# Side-chain swaps in a minibinder against a hemerythrin-like protein

A helical tryptophan, with leucines nearby, marked the binding site on the target, a hemerythrin-like domain-containing protein from Actinomycetes. The starting 63-residue minibinder met this site with its first and third helices. All structures and binding outcomes described here were computed, and none was measured in an experiment.

Target sequence: MTEGQRIVAWGDELIKLHDGFRRDLAGLRSSRAGAMDLRTHCLTFCDALHAHHEGEDNALFPHLGTEHPELAETLSRLRSEHRVVARLMERIRQLLDHDGTAIGEELDRLATELEAHLDYEEEQLVPILNKMLTLPEEV

Starting binder: MPRMSAFDLFMMLIELLTQIKNGDGNSRDARREAFRLIRYILREGSPDMRRVARELRREIRRR

Structure prediction before any mutation:
């Protein structure tokens, strides 16, 4: 029984996607990128992360804010964290365009901020996402 | 077509359904895209995702 009418555990799916980002960033930081095209892999990672945060900012978070008004401050903080991450990614893009000598330090800074952000988002949203039974009925 | 995560599809469907609910000038296009995504999920999705896609298909057809 257990209200187990959930069709898809969307919080678990978010964690799977986030674990992909964690693995990709760890790979960029491990110097194996020196045997790969670091520029291409960094830009691909940044584009994918940006697209994920845009989907959250433009679709998921507005939906959650409507269905769960008590999350308003949490969602505002998450959007602010997306802006911090975006600024770090922009610095990485600029370093890749010039000489890249400090790229490792910026990747480390990005990793610190992103891990904290993903941890907080998962802590706050996964239980709610896992309780969603279907797509919103009041669409 | 590259494989999209289930969560990415979830967010895209939320966006499309919100456009349909709001009745903006893109509702016909949003319906077309929703059916395209539903068809993709029915072909490539997990059993759980296919169940959601069938429910969504039925809901959109009711409108």
């Amino acid at each position: 029984m257990t209200e187990g009418q959930r069709i898809v555990a969307w919080g678990d799916e978010l964690i799977k996607l986030h674990d992909g980002f964690r693995r990709d960033l760890a790979g960029l930081r491990s110097s194996r990128a020196g045997a790969m095209d670091l520029r291409t892999h960094c830009l691909t990672f940044c584009d994918a992360l940006h697209a994920h945060h845009e989907g959250e900012d433009n679709a998921l978070f507005p939906h959650l804010g409507t269905e769960h008004p008590e999350l308003a401050e949490t969602l505002s903080r998450l959007r602010s964290e997306h802006r911090v991450v975006a600024r770090l990614m922009e610095r990485i893009r600029q370093l890749l365009d010039h000489d890249g000598t400090a790229i490792g330090e910026e990747l480390d800074r990005l990793a610190t901020e992103l891990e904290a952000h993903l941890d907080y988002e998962e802590e706050q949203l996964v239980p709610i996402l896992n309780k969603m039974l279907t797509l919103p009925e009041e669409v | 077509m590259p494989r999209m995560s289930a969560f990415d599809l979830f967010m895209m469907l939320i966006e499309l359904l919100t456009q349909i609910k709001n009745g903006d000038g893109n509702s016909r296009d949003a319906r077309r895209e929703a059916f395209r995504l539903i068809r993709y999920i029915l072909r490539e999705g997990s059993p759980d995702m296919r169940r959601v896609a069938r429910e969504l298909r039925r809901e959109i057809r009711r409108r």

Each mutant was made from, and compared with, the best design so far. Swapped residues belong to the binder, and the residues they touched belong to the target.

Mutant 1. F10Y added a hydroxyl to Phe10 in helix 1, which lay against Trp10, Met132 and Leu135. For this binder, predicted association was favored over the start. Tyr10 kept the Trp10 contact and hydrogen-bonded to the Thr134 backbone, which probably explained the gain. The swap was carried forward.

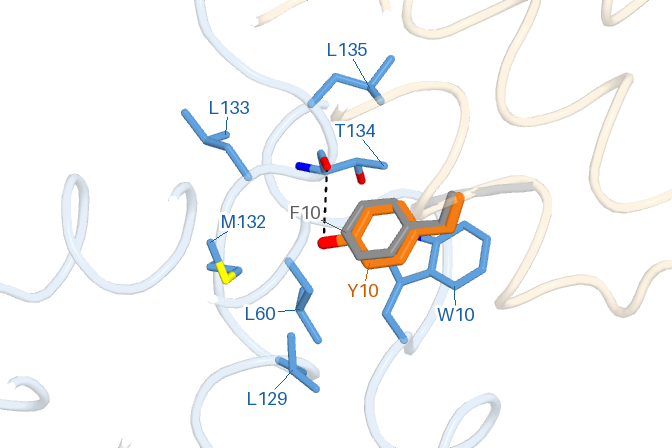
F10Y near target Trp10, Met132 and Thr134, with the old side chain gray, the new one orange and target residues blue. Dashes in these pictures mark polar contacts in a single prediction; the text goes by what most predictions agree on, which may be fewer bonds.

Mutant 2. L13I replaced a helix 1 leucine that grazed Leu135. Predicted affinity stayed about level, and the swap was not kept. Isoleucine touched Leu135 just as lightly, suggesting that either branching pattern fitted.

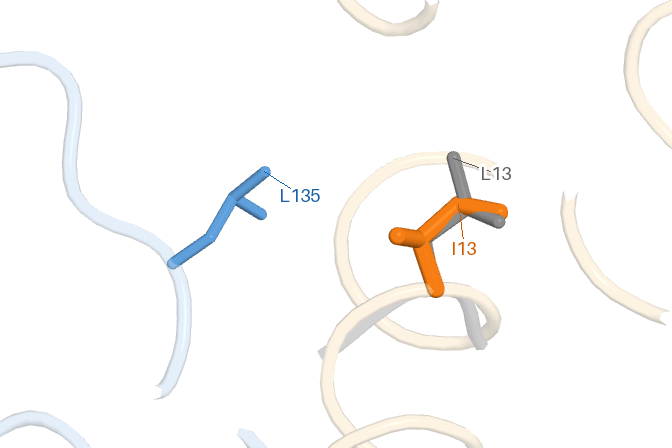
L13I beside target Leu135.

Mutant 3. F7V, E15Y and I60L came together. In helix 1, Phe7 sat among Trp10, Glu13, Leu14, Leu17, Leu60 and Leu129, and Glu15 touched Ala59; Ile60 in helix 3 met Leu135. Once these swaps were made, the modelled interaction was severely undermined. No reliable binding arrangement emerged, perhaps because valine could not fill the ring's pocket.

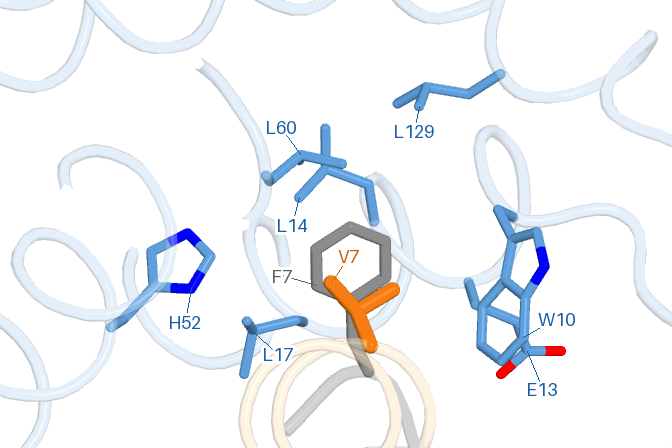
F7V among target Trp10, Leu14, Leu17 and Leu60.

Mutant 4. L17W, E55I and R63N altered Leu17, which touched Leu135; Glu55, which touched Ile7 and Val8; and the terminal Arg63, which hydrogen-bonded to the Leu135 and Pro136 backbone. Predicted association was disfavored. The binder shifted, and although its Trp17 hydrogen-bonded to the Pro136 backbone, Asn63 made no lasting contact. Losing the arginine's reach may have outweighed the new bond.

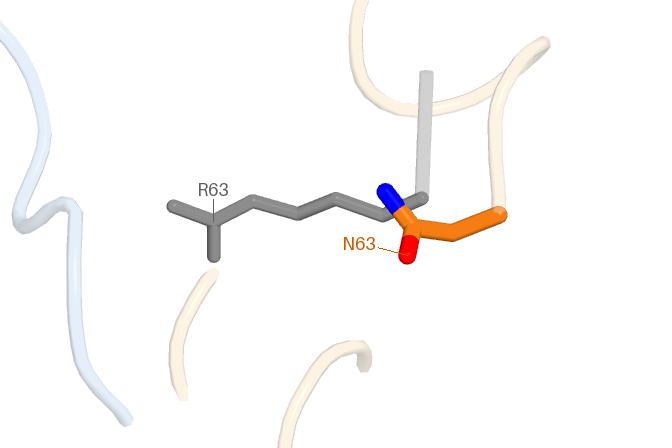
R63N, with the old binder laid onto the new pose and no target residue near enough to draw.

Mutant 5. S5F, Y10R and E59D changed a loop serine that brushed Leu17, the tyrosine on Trp10 and Thr134, and a helix 3 glutamate on Ile7 and Leu135. Predicted affinity fell sharply. The binder could not be placed with confidence, possibly because a charged arginine suited the hydrophobic surroundings of target Trp10 poorly.

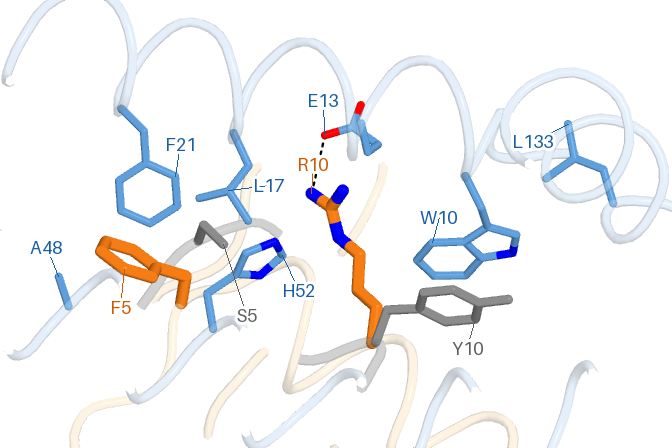
Y10R and S5F, with target Trp10, Leu17, Phe21 and His52.

Mutant 6. F7S and R63K replaced the pocket-filling phenylalanine and the arginine bonded to Leu135 and Pro136. With both made, the computed interaction was greatly weakened and its geometry uncertain. A small, polar serine would likely leave the target's leucines uncovered, although its effect was not isolated.

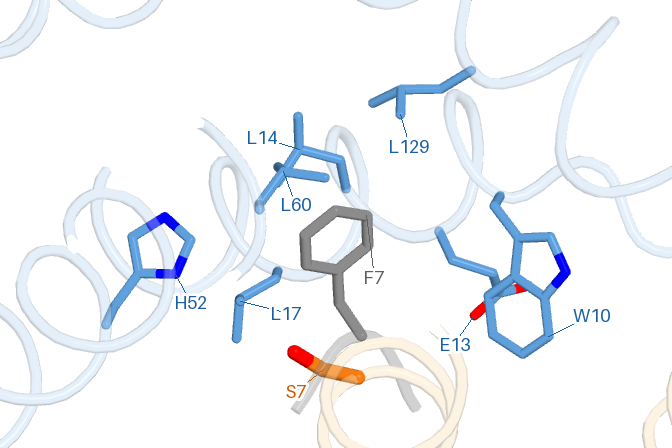
F7S among target Trp10, Leu14, Leu17 and Leu129.

Mutant 7. In helix 3, E55K reversed a charge beside Ile7 and Val8, and L56Y enlarged a residue resting on Trp10 and Leu135. Predicted association was strongly disfavored. No dependable complex was obtained, so crowding by tyrosine and the charge reversal both remained possible causes.

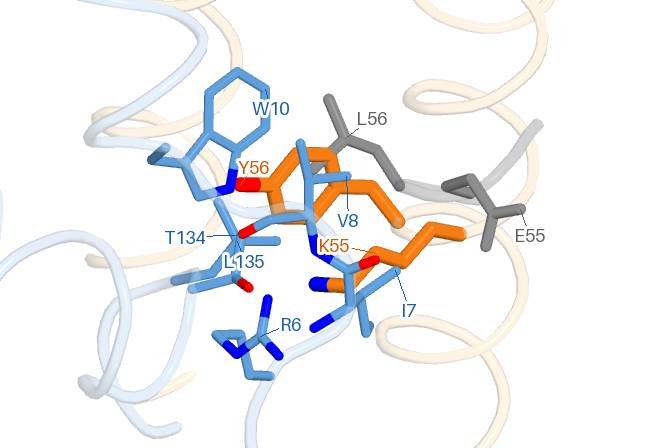
L56Y and E55K laid onto the earlier design's pose, near target Ile7, Val8, Trp10 and Leu135.

Mutant 8. F7V, Y10M and R63Q removed both aromatic rings adjoining target Trp10, along with the arginine that reached Leu135, Pro136 and Glu138. Predicted affinity dropped steeply. The binder found no well-defined position, plausibly because valine and flexible methionine offered less packing surface than the rings.

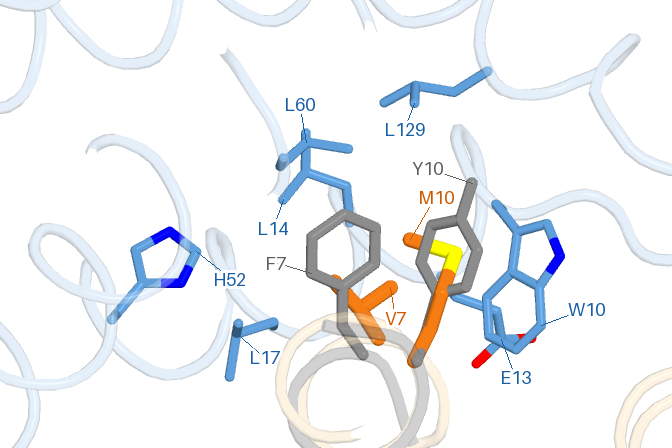
F7V and Y10M, with target Trp10, Leu14, Leu60 and Leu129.

Mutant 9. L9I, Y10F and R51E changed a leucine with no lasting target contact, the tyrosine bonded to Thr134, and a helix 3 arginine close to target Lys16. Once they were made, the modelled interaction was greatly strengthened. The binder shifted, setting Phe10 against Trp10, Met132 and Pro136 and Glu51 against Ile7, while Ile9 stayed off the interface. Since tyrosine had outperformed phenylalanine as a single swap, relief of repulsion from Lys16 was a plausible cause, though untested alone. All three swaps were carried forward.

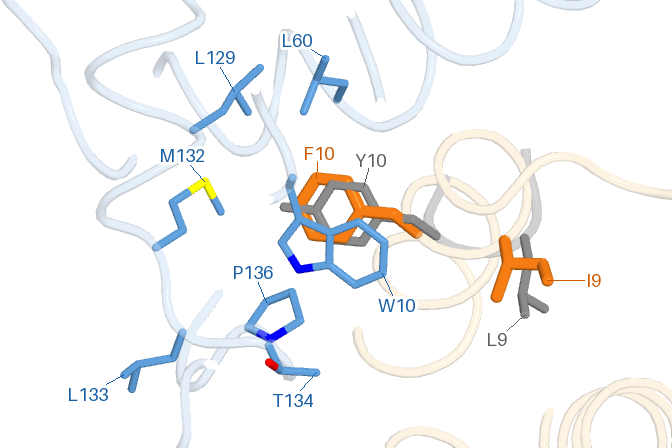
Y10F and L9I, with target Trp10, Met132, Thr134 and Pro136.

Mutant 10. F7Y, L17F and E51L altered the pocket phenylalanine, a leucine grazing Pro136 and the glutamate on Ile7. For this binder, predicted association was heavily disfavored. In a shifted pose, Tyr7 hydrogen-bonded to Glu56 but lacked the contacts with Trp10, Leu60 and Leu129, and neither Phe17 nor Leu51 held the target. The hydroxyl may have drawn the ring away from its nonpolar partners.

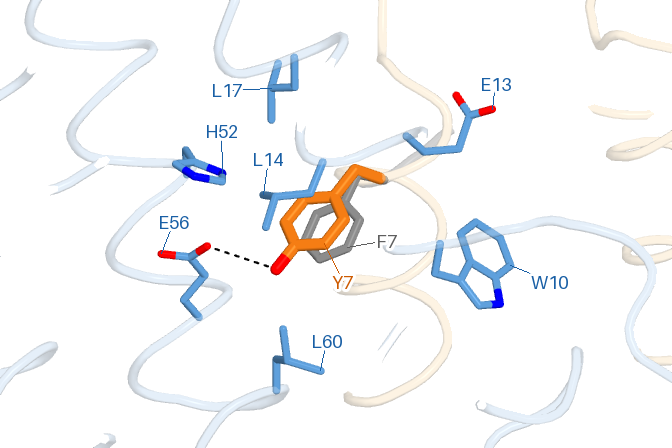
F7Y, with target Trp10, Leu14, His52 and Glu56.

Mutant 11. F7W and F10Y enlarged both rings next to Trp10, while V52Q replaced a helix 3 valine lying on Ile7 and Thr134. Predicted affinity was far lower, with no trustworthy placement. Tyrosine had been accommodated at position 10 earlier, so the bulky indole or polar glutamine seemed the likelier cause.

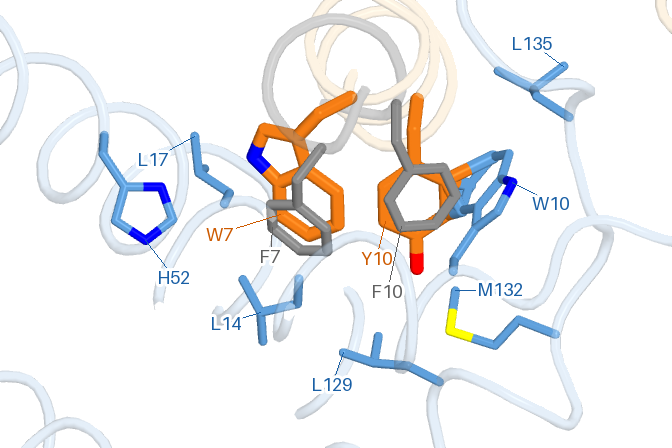
F7W and F10Y, with target Trp10, Leu14, Leu129 and Met132.

Mutant 12. F10H and L56A changed the ring on Trp10, Met132 and Pro136 and a leucine in light contact with Leu135. With these in place, the computed interaction was badly undermined. Of the ring's partners, His10 retained only Trp10, and the binder moved, parting its Phe7 from Leu129. The smaller, more polar ring probably covered this patch less well.

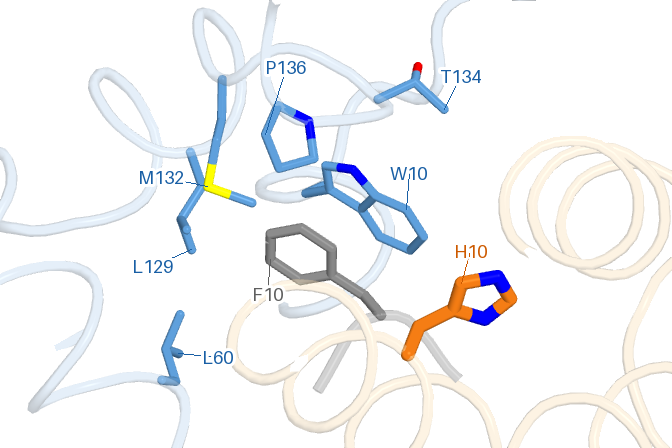
F10H near target Trp10, Met132 and Pro136.

Mutant 13. I14K, E15M and E55Y replaced Ile14, which met Ala59, Leu60, His63 and Pro136; Glu15, which brushed Ala59; and Glu55, now on Leu135. Predicted association was disfavored relative to the best design so far. Met15 and Tyr55 kept those partners, but the binder shifted, with Lys14 touching His63 and Met132 and bonding to the Leu133 backbone. That bond may not have repaid the lost isoleucine packing.

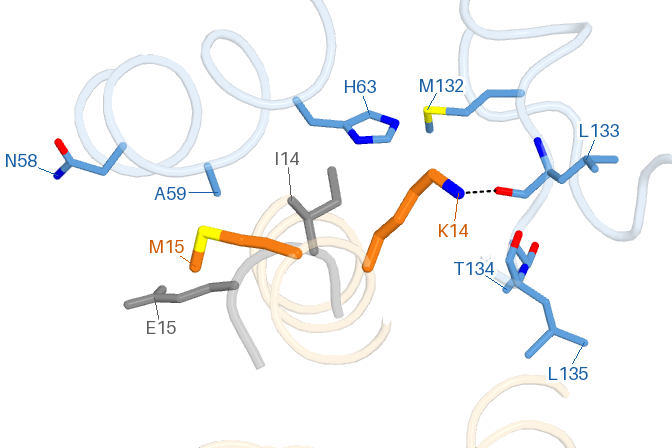
I14K and E15M, with target Ala59, His63, Met132 and Leu133.

Mutant 14. F7L and F10V made both phenylalanines adjoining Trp10 aliphatic. Predicted affinity went down sharply, and no convincing complex formed. Hydrophobicity alone appeared insufficient without the size and flatness of the rings.

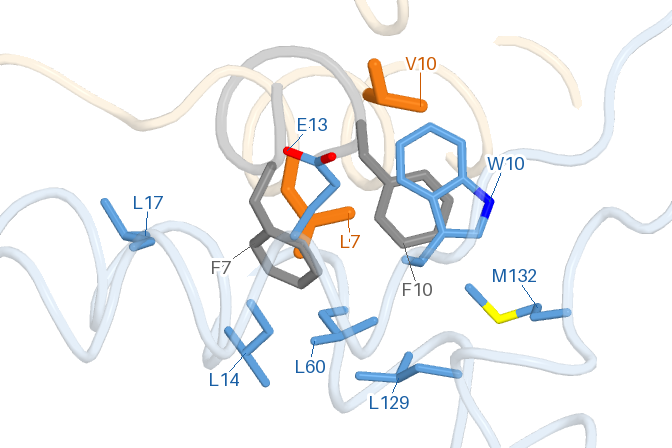
F7L and F10V, with target Trp10, Leu60, Leu129 and Met132.

Mutant 15. L17A shortened the helix 1 leucine that grazed Pro136, and E59R replaced a helix 3 glutamate that skimmed Leu135. Once both were made, the modelled interaction was strengthened. Ala17 settled on Pro136, while Arg59 lay along Leu135 and Val139 and hydrogen-bonded to the Pro136 backbone. Alanine may have let this target loop approach, and arginine may have complemented its acidic Glu137 and Glu138. Both swaps were carried forward.

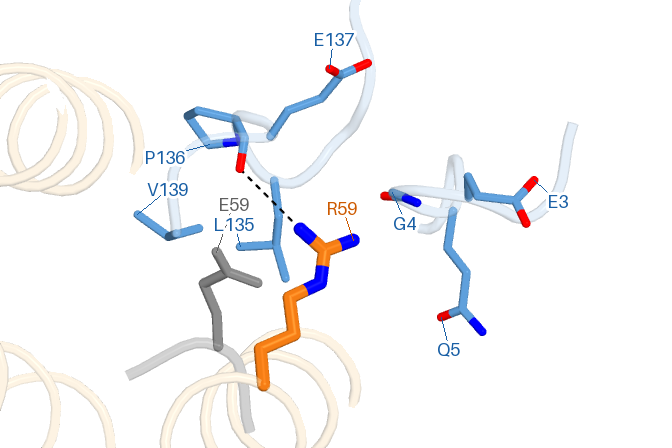
E59R near target Leu135, Pro136, Glu137 and Val139.

Mutant 16. K21Y and E55D changed a helix 1 lysine against Glu138 and the glutamate on Leu135. For this pair, predicted association was strongly disfavored. Tyr21 still met Glu138, but Asp55 lost its hold, and a shift separated binder Leu16 from Val139 and binder Ala17 from Pro136. The lost positive charge or the shorter acid could have been responsible.

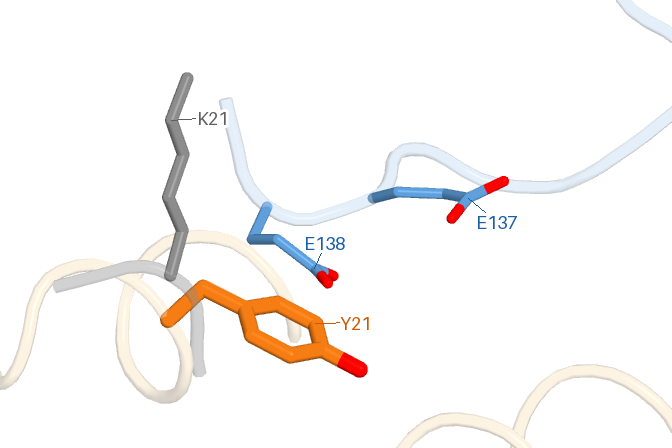
K21Y beside target Glu137 and Glu138.

Mutant 15 was the best design overall. It differed from the start by L9I, L17A, R51E and E59R, and was predicted to bind far better, through a confidently modelled interface.

Final binder: MPRMSAFDIFMMLIELATQIKNGDGNSRDARREAFRLIRYILREGSPDMREVARELRRRIRRR

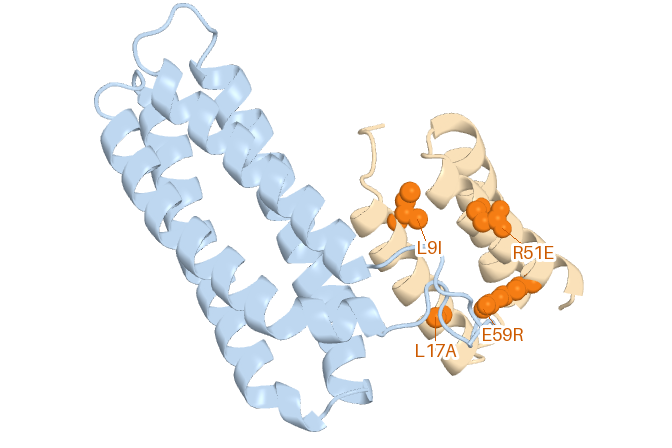
The final complex, with the target pale blue, the binder pale orange and side chains that differ from the start as orange spheres.

The predictions favored two aromatic rings on binder helix 1 against target Trp10. Phe7 filled the leucine-lined pocket, and every mutant replacing it fared far worse, though always alongside other swaps. Position 10 accepted phenylalanine or tyrosine. Nonpolar Met11 and Ile14 extended the binder's contact along the target helix from Gly55 to His63.

Against the target's acidic terminal loop, the favored binder combined a small residue at 17, arginine at 59, lysine at 21, and nonpolar Val52 and Leu56. It also had glutamate at 55 and at 51, where arginine had approached target Lys16. Mostly on the evidence of combined swaps, the predictions favored avoiding any change of size or polarity at 7, nonaromatic residues or histidine at 10, and hydrogen bonds gained at the cost of extensive hydrophobic packing.